The binder covers a largely nonpolar helical face of its target, a CopG-family ribbon-helix-helix protein from a Chloroflexota bacterium, and reaches onto a neighbouring strand. Every structure and every effect on binding described here is computed, and none is measured.

Target sequence: MTLRLQSTLKEALTRQATKEGLSQTGLAERYLEEAVRVADHPGIVFRGGPAGRRAAVVGGPDVWEIVEAFLAEKRNASAVARYLNLPNGLVRAAVDYYADHMDEIDAWIQRNQLLADEAEAAARRRHRVAGG

Starting binder sequence: SDEFDELREANKELAELLKELLELLKDIAKNGSSEETEEEVRELLKKIEEVLEEIQERFGMTEQYEPAIRVIAIIRNN

Predicted starting complex, target first:
Amino acid sequence: MTLRLQSTLKEALTRQATKEGLSQTGLAERYLEEAVRVADHPGIVFRGGPAGRRAAVVGGPDVWEIVEAFLAEKRNASAVARYLNLPNGLVRAAVDYYADHMDEIDAWIQRNQLLADEAEAAARRRHRVAGG
Amino acid sequence: SDEFDELREANKELAELLKELLELLKDIAKNGSSEETEEEVRELLKKIEEVLEEIQERFGMTEQYEPAIRVIAIIRNN
């Protein structure tokens, strides 16, 4: 039993890594890092998607969305909670996560702003072609 | 104090155990395993599982603990 622990871990990680398209080591490190962050930040979850794996609040939006609103509302958490229809505790969890992981969340905000700017520019190009 | 503080303390214990597991697995990857390090892994997994069961029983927040549950399930079931 003892000698099979390492082999069993490698086999399980290999199966999951194949399923997710990650190296065995990369998957293990990701799950452990996420587990530590969840433990440090109650109310935060990690979930996948086309844009990539990211932090969100349980049953709610991504942390970067909440933080973007928080910054736009002059750091008024109660206003954000009303605007997004979220419990104050979950908004606080997102803001606390941001305080510890600013570079990550700022990068998500910036990425989404760039995508929005590109979409607007494309729409303006299409409008000009249509004569508009 | 209140229920939120109790969850915070349980999560702090969980985080400490998970960080210890990560460091132990890094050591095994670099230096190979021994009977002693394999026993340390088993003991850590048991402690982590107990804390997770307590959290789930008291708070019912399984989605956010999915990464930890997956790591334990992978190790324990294989």

Binder helix 1 lays Leu7, Asn11, Leu14, Leu18 and Leu22 along the target from Pro42 to Leu32, while its Lys19 forms a salt bridge with target Asp40. Binder helix 3 places Pro67, Arg70 and Val71 around target Tyr31, with Ile74 against target Leu13. Each mutant is compared with the parent sequence, meaning the best design up to that point.

## Mutant 1: N11Y

Predicted binding by the N11Y mutant trails that of the parent sequence. Binder Asn11 rests against target Ala39 and Pro42, and with tyrosine there the binder has no reliable placement. The aromatic ring may be too bulky for this close approach.

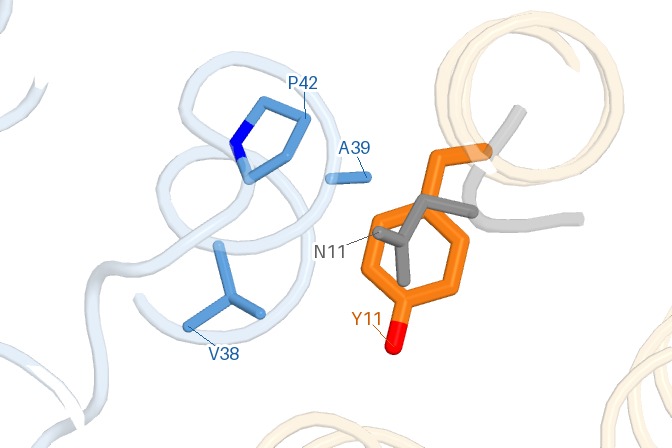
N11Y near target Val38, Ala39 and Pro42, with the old side chain in gray, the new one in orange and target residues in blue. Here and below, any dashes link polar atoms that lie close in one sampled model; the text counts only contacts that most of the models share.

## Mutant 2: E38A

Given E38A, the binder is predicted to bind the target about as well as before. Position 38, in binder helix 2, has no lasting target contact as glutamate or alanine. The pose shifts and binder Tyr65 leaves target Val38, apparently at little cost.

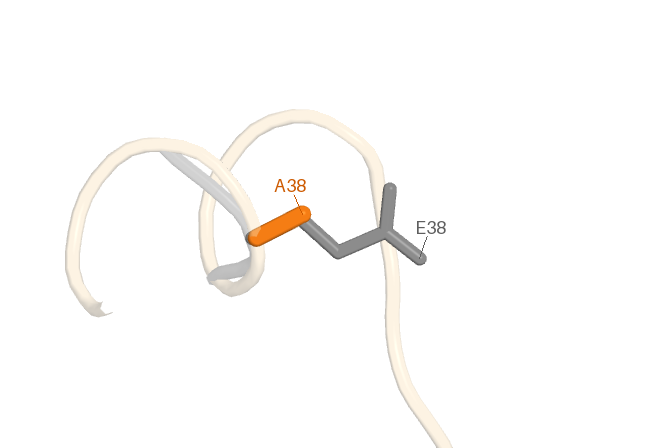
E38A, with the old binder laid onto the new pose and no target residue close enough to draw.

## Mutant 3: E38D

E38D neither helps nor hurts modelled binding. The shorter acid also stays clear of the target, although binder Asn11 loses touch with target Pro42. Both results at binder position 38 suggest that it matters little to recognition.

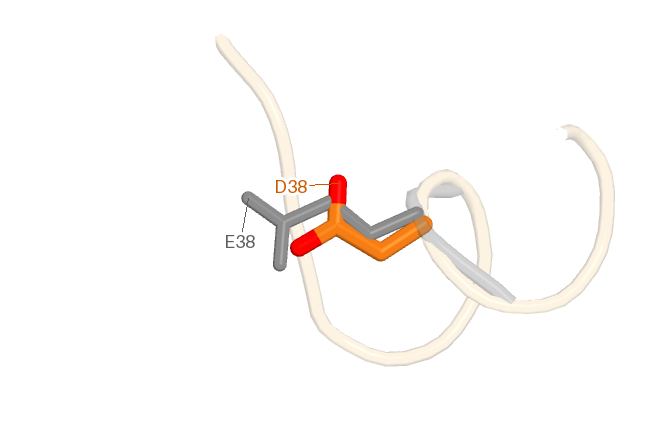
E38D, with the old binder laid onto the new pose and no target residue in range.

## Mutant 4: L14F/P67R/V71L

The L14F/P67R/V71L mutant falls behind the parent sequence in predicted binding. In the parent, binder Leu14 meets target Ala39, Pro67 fits against target Tyr31, Glu34 and Ala35, and Val71 sits on target Tyr31 and Leu32. The mutant cannot be placed with confidence. Each change enlarges an interface side chain, so crowding is plausible, but none can be singled out.

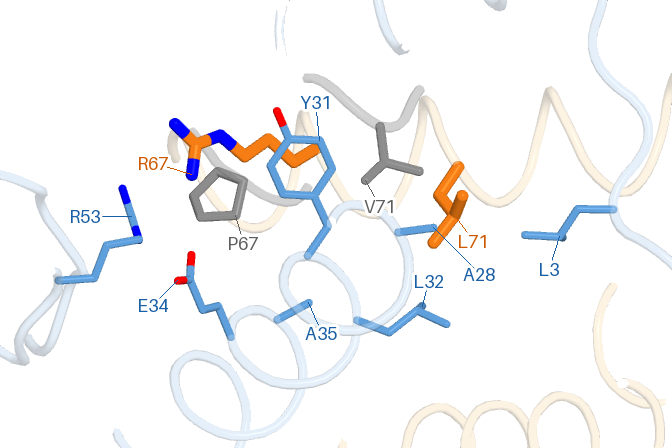
P67R/V71L among target residues including Tyr31, Leu32, Glu34 and Ala35.

## Mutant 5: N11S

With N11S, the binder is expected to bind no differently. Serine keeps the contact with target Ala39 and gives up Pro42, while binder Phe4 picks up target Leu90. Set beside the tyrosine result, this suggests that a small polar side chain is sufficient at binder position 11.

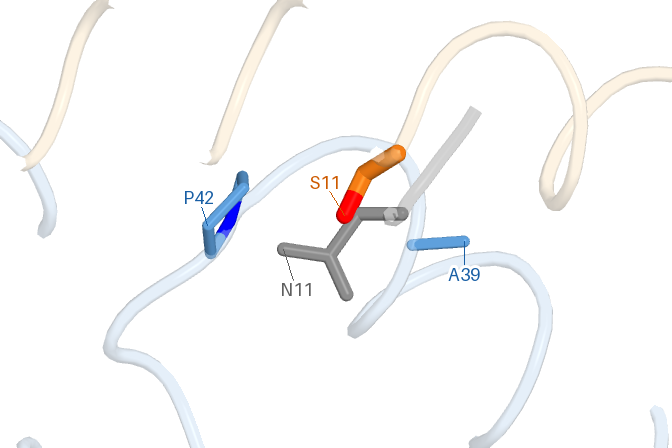
N11S beside target Ala39 and Pro42.

## Mutant 6: N11V/L14S

N11V/L14S hurts computed binding. Both original binder residues touch target Ala39, with Asn11 also reaching Pro42, and the mutant has no well-defined binding mode. Serine removes nonpolar surface and the branched valine may fit awkwardly in the helix, so either change could contribute.

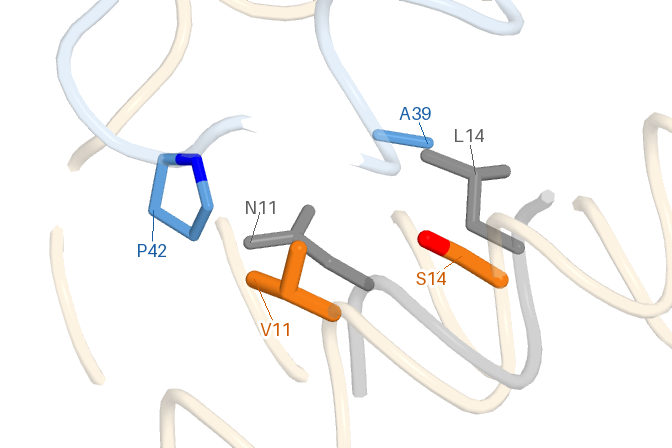
N11V/L14S near target Ala39 and Pro42.

## Mutant 7: A15N/L21F/I74Q

Modelled binding by A15N/L21F/I74Q is weaker than that of the parent sequence. Binder Ala15 only grazes target Val36, Ala39 and Asp40, Leu21 grazes target Leu32, and Ile74 leans on target Leu13. The mutant's position is uncertain. A polar glutamine is a poor chemical match for that leucine, though the added bulk at binder positions 15 and 21 could matter as much.

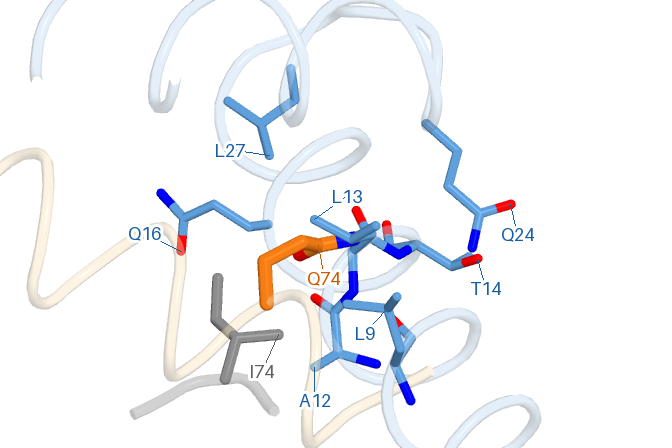
I74Q laid onto the earlier design's pose, near target residues including Leu9, Leu13, Gln24 and Leu27.

## Mutant 8: A15E/V71I/N78E

If given A15E/V71I/N78E, the binder is predicted to bind less well. No dependable pose emerges, so any explanation rests on the parent's contacts. Glutamate at binder position 15 would approach the like-charged target Asp40, and isoleucine adds volume where Val71 meets target Tyr31 and Leu32. The binder's terminal Asn78 merely brushes target Arg4, and any attraction a glutamate adds there seems insufficient.

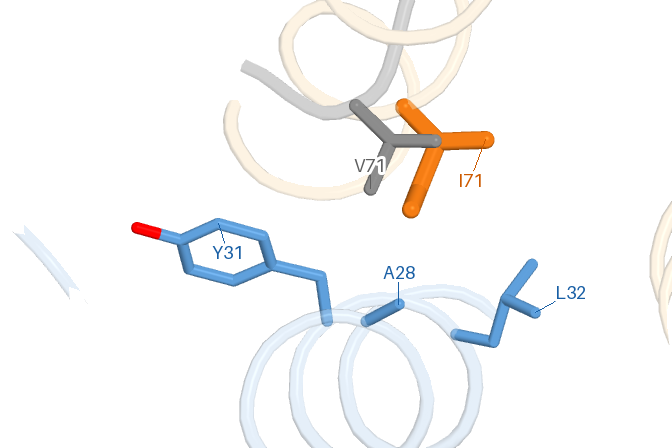
V71I beside target Ala28, Tyr31 and Leu32.

## Mutant 9: R42E/Q64F

R42E/Q64F lowers predicted binding, and the complex is no longer confidently modelled. Binder Arg42, in helix 2, has no consistent target partner. Binder Gln64 hydrogen-bonds to the backbone of target Gly43 and lies against Val45 and Val58. Phenylalanine cannot make that bond, which may explain the loss, although the charge reversal is not tested separately.

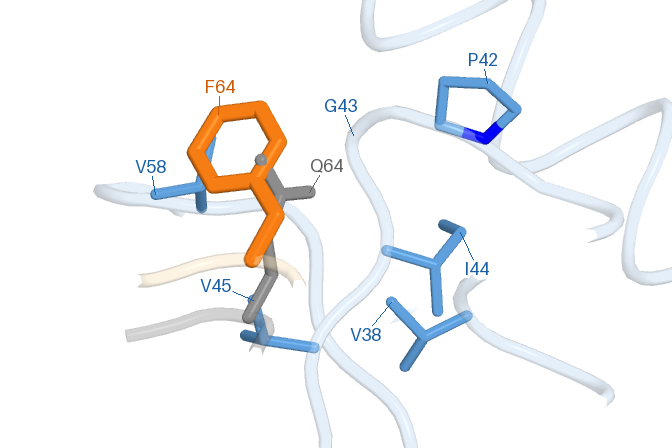
Q64F near target residues including Gly43, Val45 and Val58.

## Mutant 10: L22A/R70N/I74V

Computed binding by L22A/R70N/I74V resembles that of the parent sequence. Binder Ala22 still meets target Leu32, and Asn70 still meets target Tyr31. Position 74 trades target Leu13 for Ala28 and Tyr31. The pose shifts, separating binder Asn11, Gln64 and Tyr65 from target Pro42, Val45 and Val38, respectively. The binder seems able to resettle around the smaller side chains without net gain.

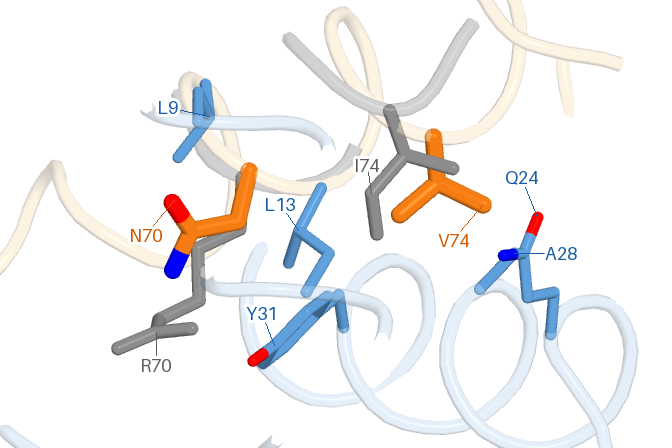
R70N/I74V near target Leu13, Ala28 and Tyr31, with the old binder laid onto the new pose.

## Mutant 11: L14R/L21V/N77D

Carrying L14R/L21V/N77D, the binder is expected to bind more weakly, and its placement is unresolved. Arginine brings a charge to where binder Leu14 covers target Ala39, a plausible mismatch. Valine shortens binder Leu21, which only just reaches target Leu32, and Asn77 is a binder loop residue with no regular target contact. The three effects cannot be separated.

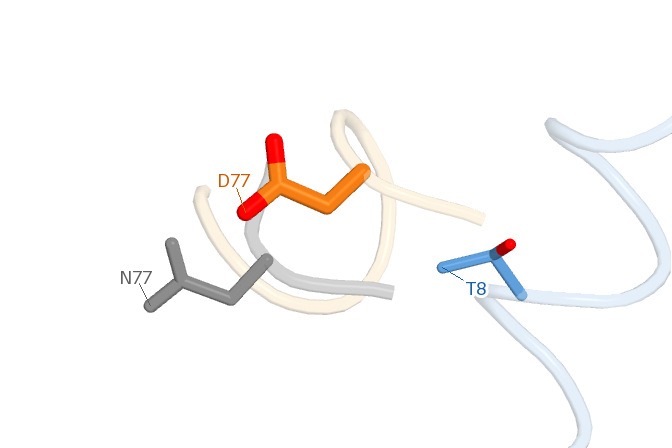
N77D near target Thr8, with the mutant laid onto the earlier design's pose.

## Mutant 12: L25Y

L25Y helps predicted binding, and this mutant becomes the parent sequence. Leu25, in binder helix 1, hardly reaches target Leu32, whereas tyrosine lies against Thr25, Ala28 and Leu32. The larger ring probably covers helical surface that leucine leaves open.

The pose also shifts. Binder Leu21 settles onto target Leu32, Arg8 reaches target Pro42, and Glu66 forms a salt bridge with target Arg53. Binder Asn11, Leu14 and Tyr65 lose target Pro42, Ala39 and Val38, respectively. The benefit stems from this one change, but may involve the whole rearrangement.

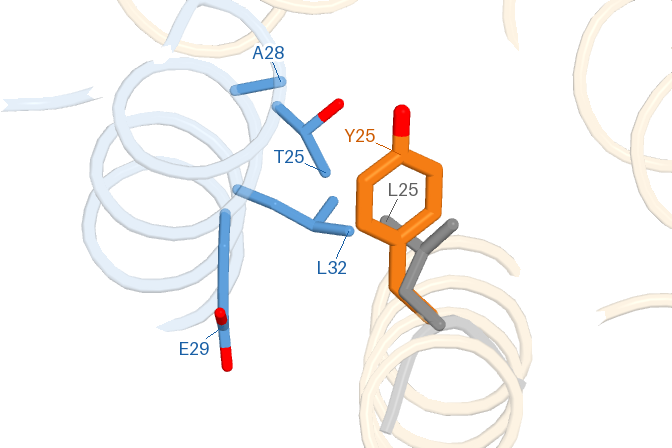
L25Y against target Thr25, Ala28, Glu29 and Leu32, with the old binder laid onto the new pose.

## Mutant 13: E63P

Predicted binding by E63P falls short of that of the parent sequence. Both glutamate and proline at this position in binder helix 3 touch target Val45. Binder Val71 moves from target Tyr31 to Ala28, and binder Arg70 moves away from the like-charged target Arg53. That relief evidently does not compensate. Proline may disturb the helix, and it removes an acid near the target's arginines.

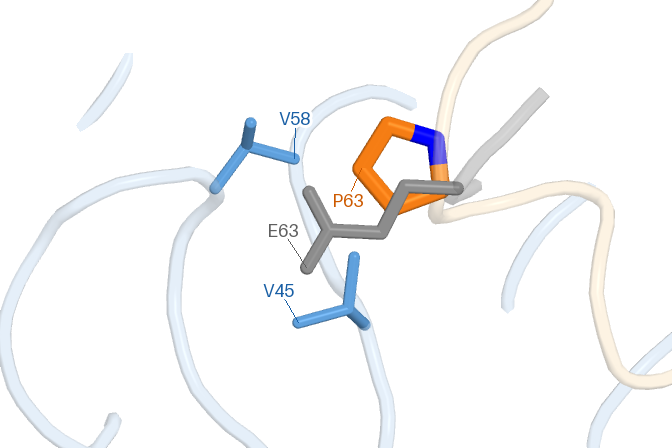
E63P beside target Val45 and Val58.

## Mutant 14: L7I/L21E/A73R

With L7I/L21E/A73R, the binder is expected to bind far worse. Binder Ile7 retains target Pro42, but Glu21 puts a charge against the nonpolar target Leu32. Binder Arg73 loses the light contact that alanine has with target Leu9 and Leu13. The salt bridge from binder Glu66 to target Arg53 disappears, as do the contacts of binder Arg70 with target Leu13 and Ile74 with target Gln24. The new charges are likelier causes than the conservative L7I, though neither is isolated.

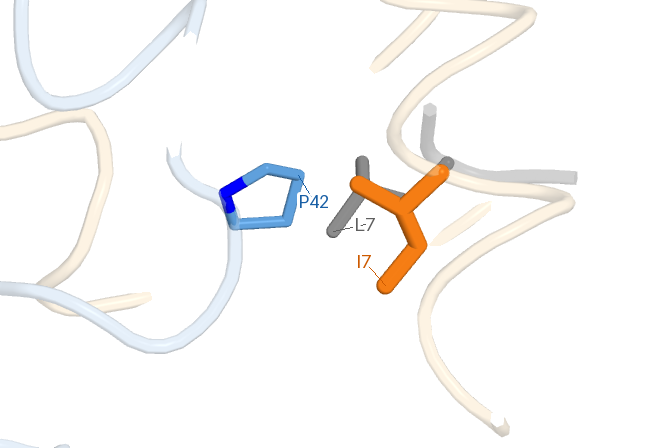
L7I beside target Pro42.

## Mutant 15: L22M/A73E

L22M/A73E hurts modelled binding. Methionine at binder position 22 keeps target Leu32 and exchanges Glu33 for Val36. Binder Glu73 lies against target Lys10 and Leu13, but forms no salt bridge with the lysine. These contacts do not clearly explain the decline. Together with the previous mutant, it hints that binder position 73 dislikes long side chains of either charge.

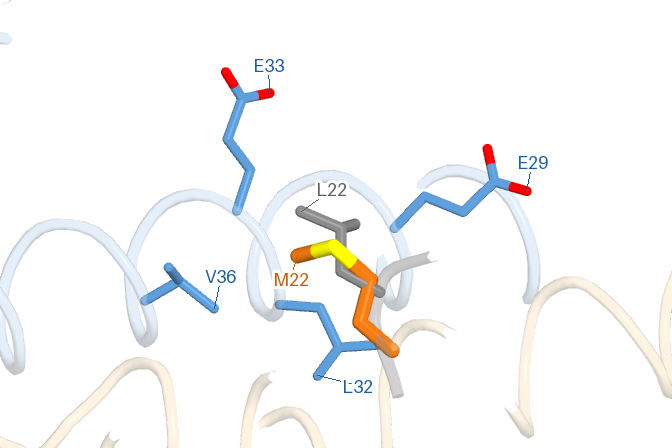
L22M near target Glu29, Leu32, Glu33 and Val36.

## Mutant 16: F4A/K19R

Predicted binding by F4A/K19R surpasses that of the parent sequence, and both changes are carried forward. Alanine gives up the contact between binder Phe4 and target Leu90. Like lysine, binder Arg19 lies on target Val36 and forms a salt bridge with Asp40. Elsewhere, binder Glu53 gains contact with target Leu3 and a hydrogen bond to its backbone, while binder Arg8 leaves target Pro42 and Gln64 leaves target Val45. Arginine's broader charged group may suit the aspartate, but the credit belongs to the pair of changes.

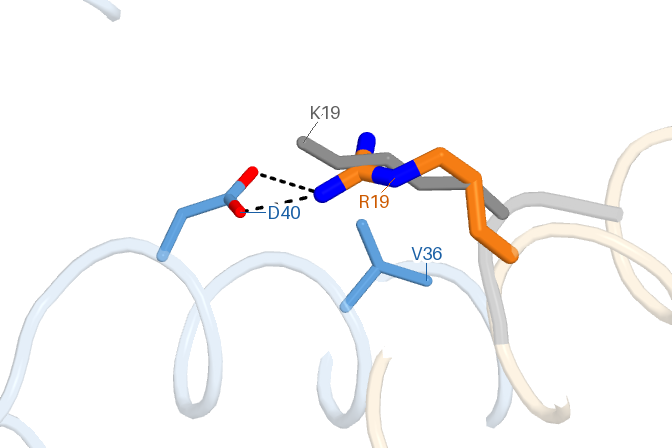
K19R beside target Val36 and Asp40.

## Mutant 17: E40K/V71A/I74L

Given E40K/V71A/I74L, the binder is predicted to bind better, so all three changes are kept. Binder position 40, in helix 2, has no persistent target contact with either charge. Binder Ala71 keeps target Tyr31 and Leu32, while Leu74 keeps target Leu27, Ala28 and Tyr31 and swaps Gln24 for Leu13.

Binder Ile75 now reaches target Ala28 and Leu32, and Arg76 hydrogen-bonds to target Gln6. Binder Leu52 and Glu53 lose their contacts at the target's N-terminus. A smaller residue at binder position 71 may let helix 3 sit closer, consistent with the declines in mutants carrying leucine or isoleucine there. That remains an inference, since the position is never changed alone.

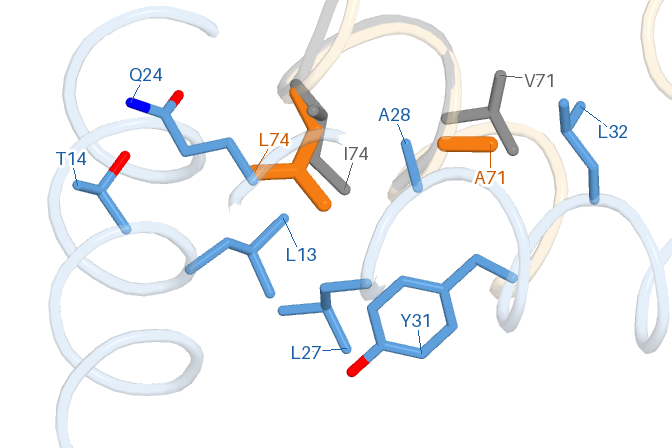
V71A/I74L among target residues including Leu13, Leu27, Ala28, Tyr31 and Leu32.

## The resulting design

The best design overall carries F4A/K19R/L25Y/E40K/V71A/I74L. Its interface is confidently modelled, and it is predicted to bind far better than the starting binder.

Final binder sequence: SDEADELREANKELAELLRELLELYKDIAKNGSSEETEEKVRELLKKIEEVLEEIQERFGMTEQYEPAIRAIALIRNN

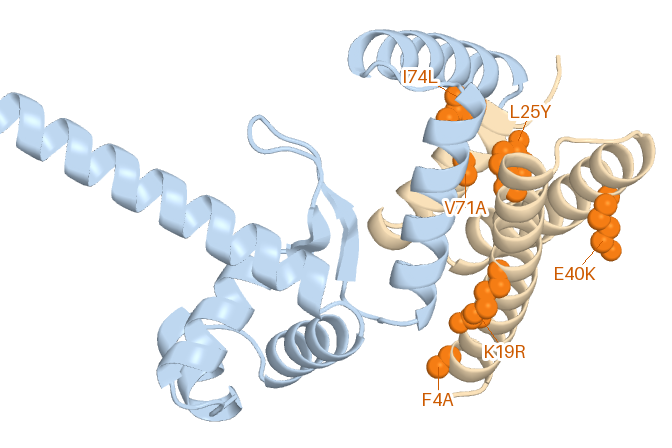
The whole final complex, with the target in pale blue, the binder in pale orange and side chains that differ from the start as orange spheres.

## What this target wants

The predictions favor nonpolar coverage of the target helix around Ala28, Tyr31, Leu32, Ala35 and Val36. Binder helix 1 supplies leucines at 18, 21 and 22 and a large aromatic at 25, where tyrosine is the only change to give a gain on its own. Helix 3 supplies compact residues at Pro67, Ala71 and Ala73, followed by the larger aliphatic Leu74 and Ile75, with Leu74 extending the coverage to target Leu13 and Leu27.

Around this core, the favored design uses complementary polar groups. Binder Arg19 pairs with target Asp40, Glu63 with target Arg47, and Glu66 with target Arg53. Binder Arg70 hydrogen-bonds to target Tyr31 despite lying near Arg53, and binder Arg76 hydrogen-bonds to target Gln6 and, through its backbone, to Lys10.

The predictions disfavor tyrosine at binder position 11 and proline at 63. Less certainly, because these changes come in groups, they argue against replacing binder Leu14, Ala15 or Gln64, enlarging 67 or 71, putting a charge at 21 or 73, and making 74 polar.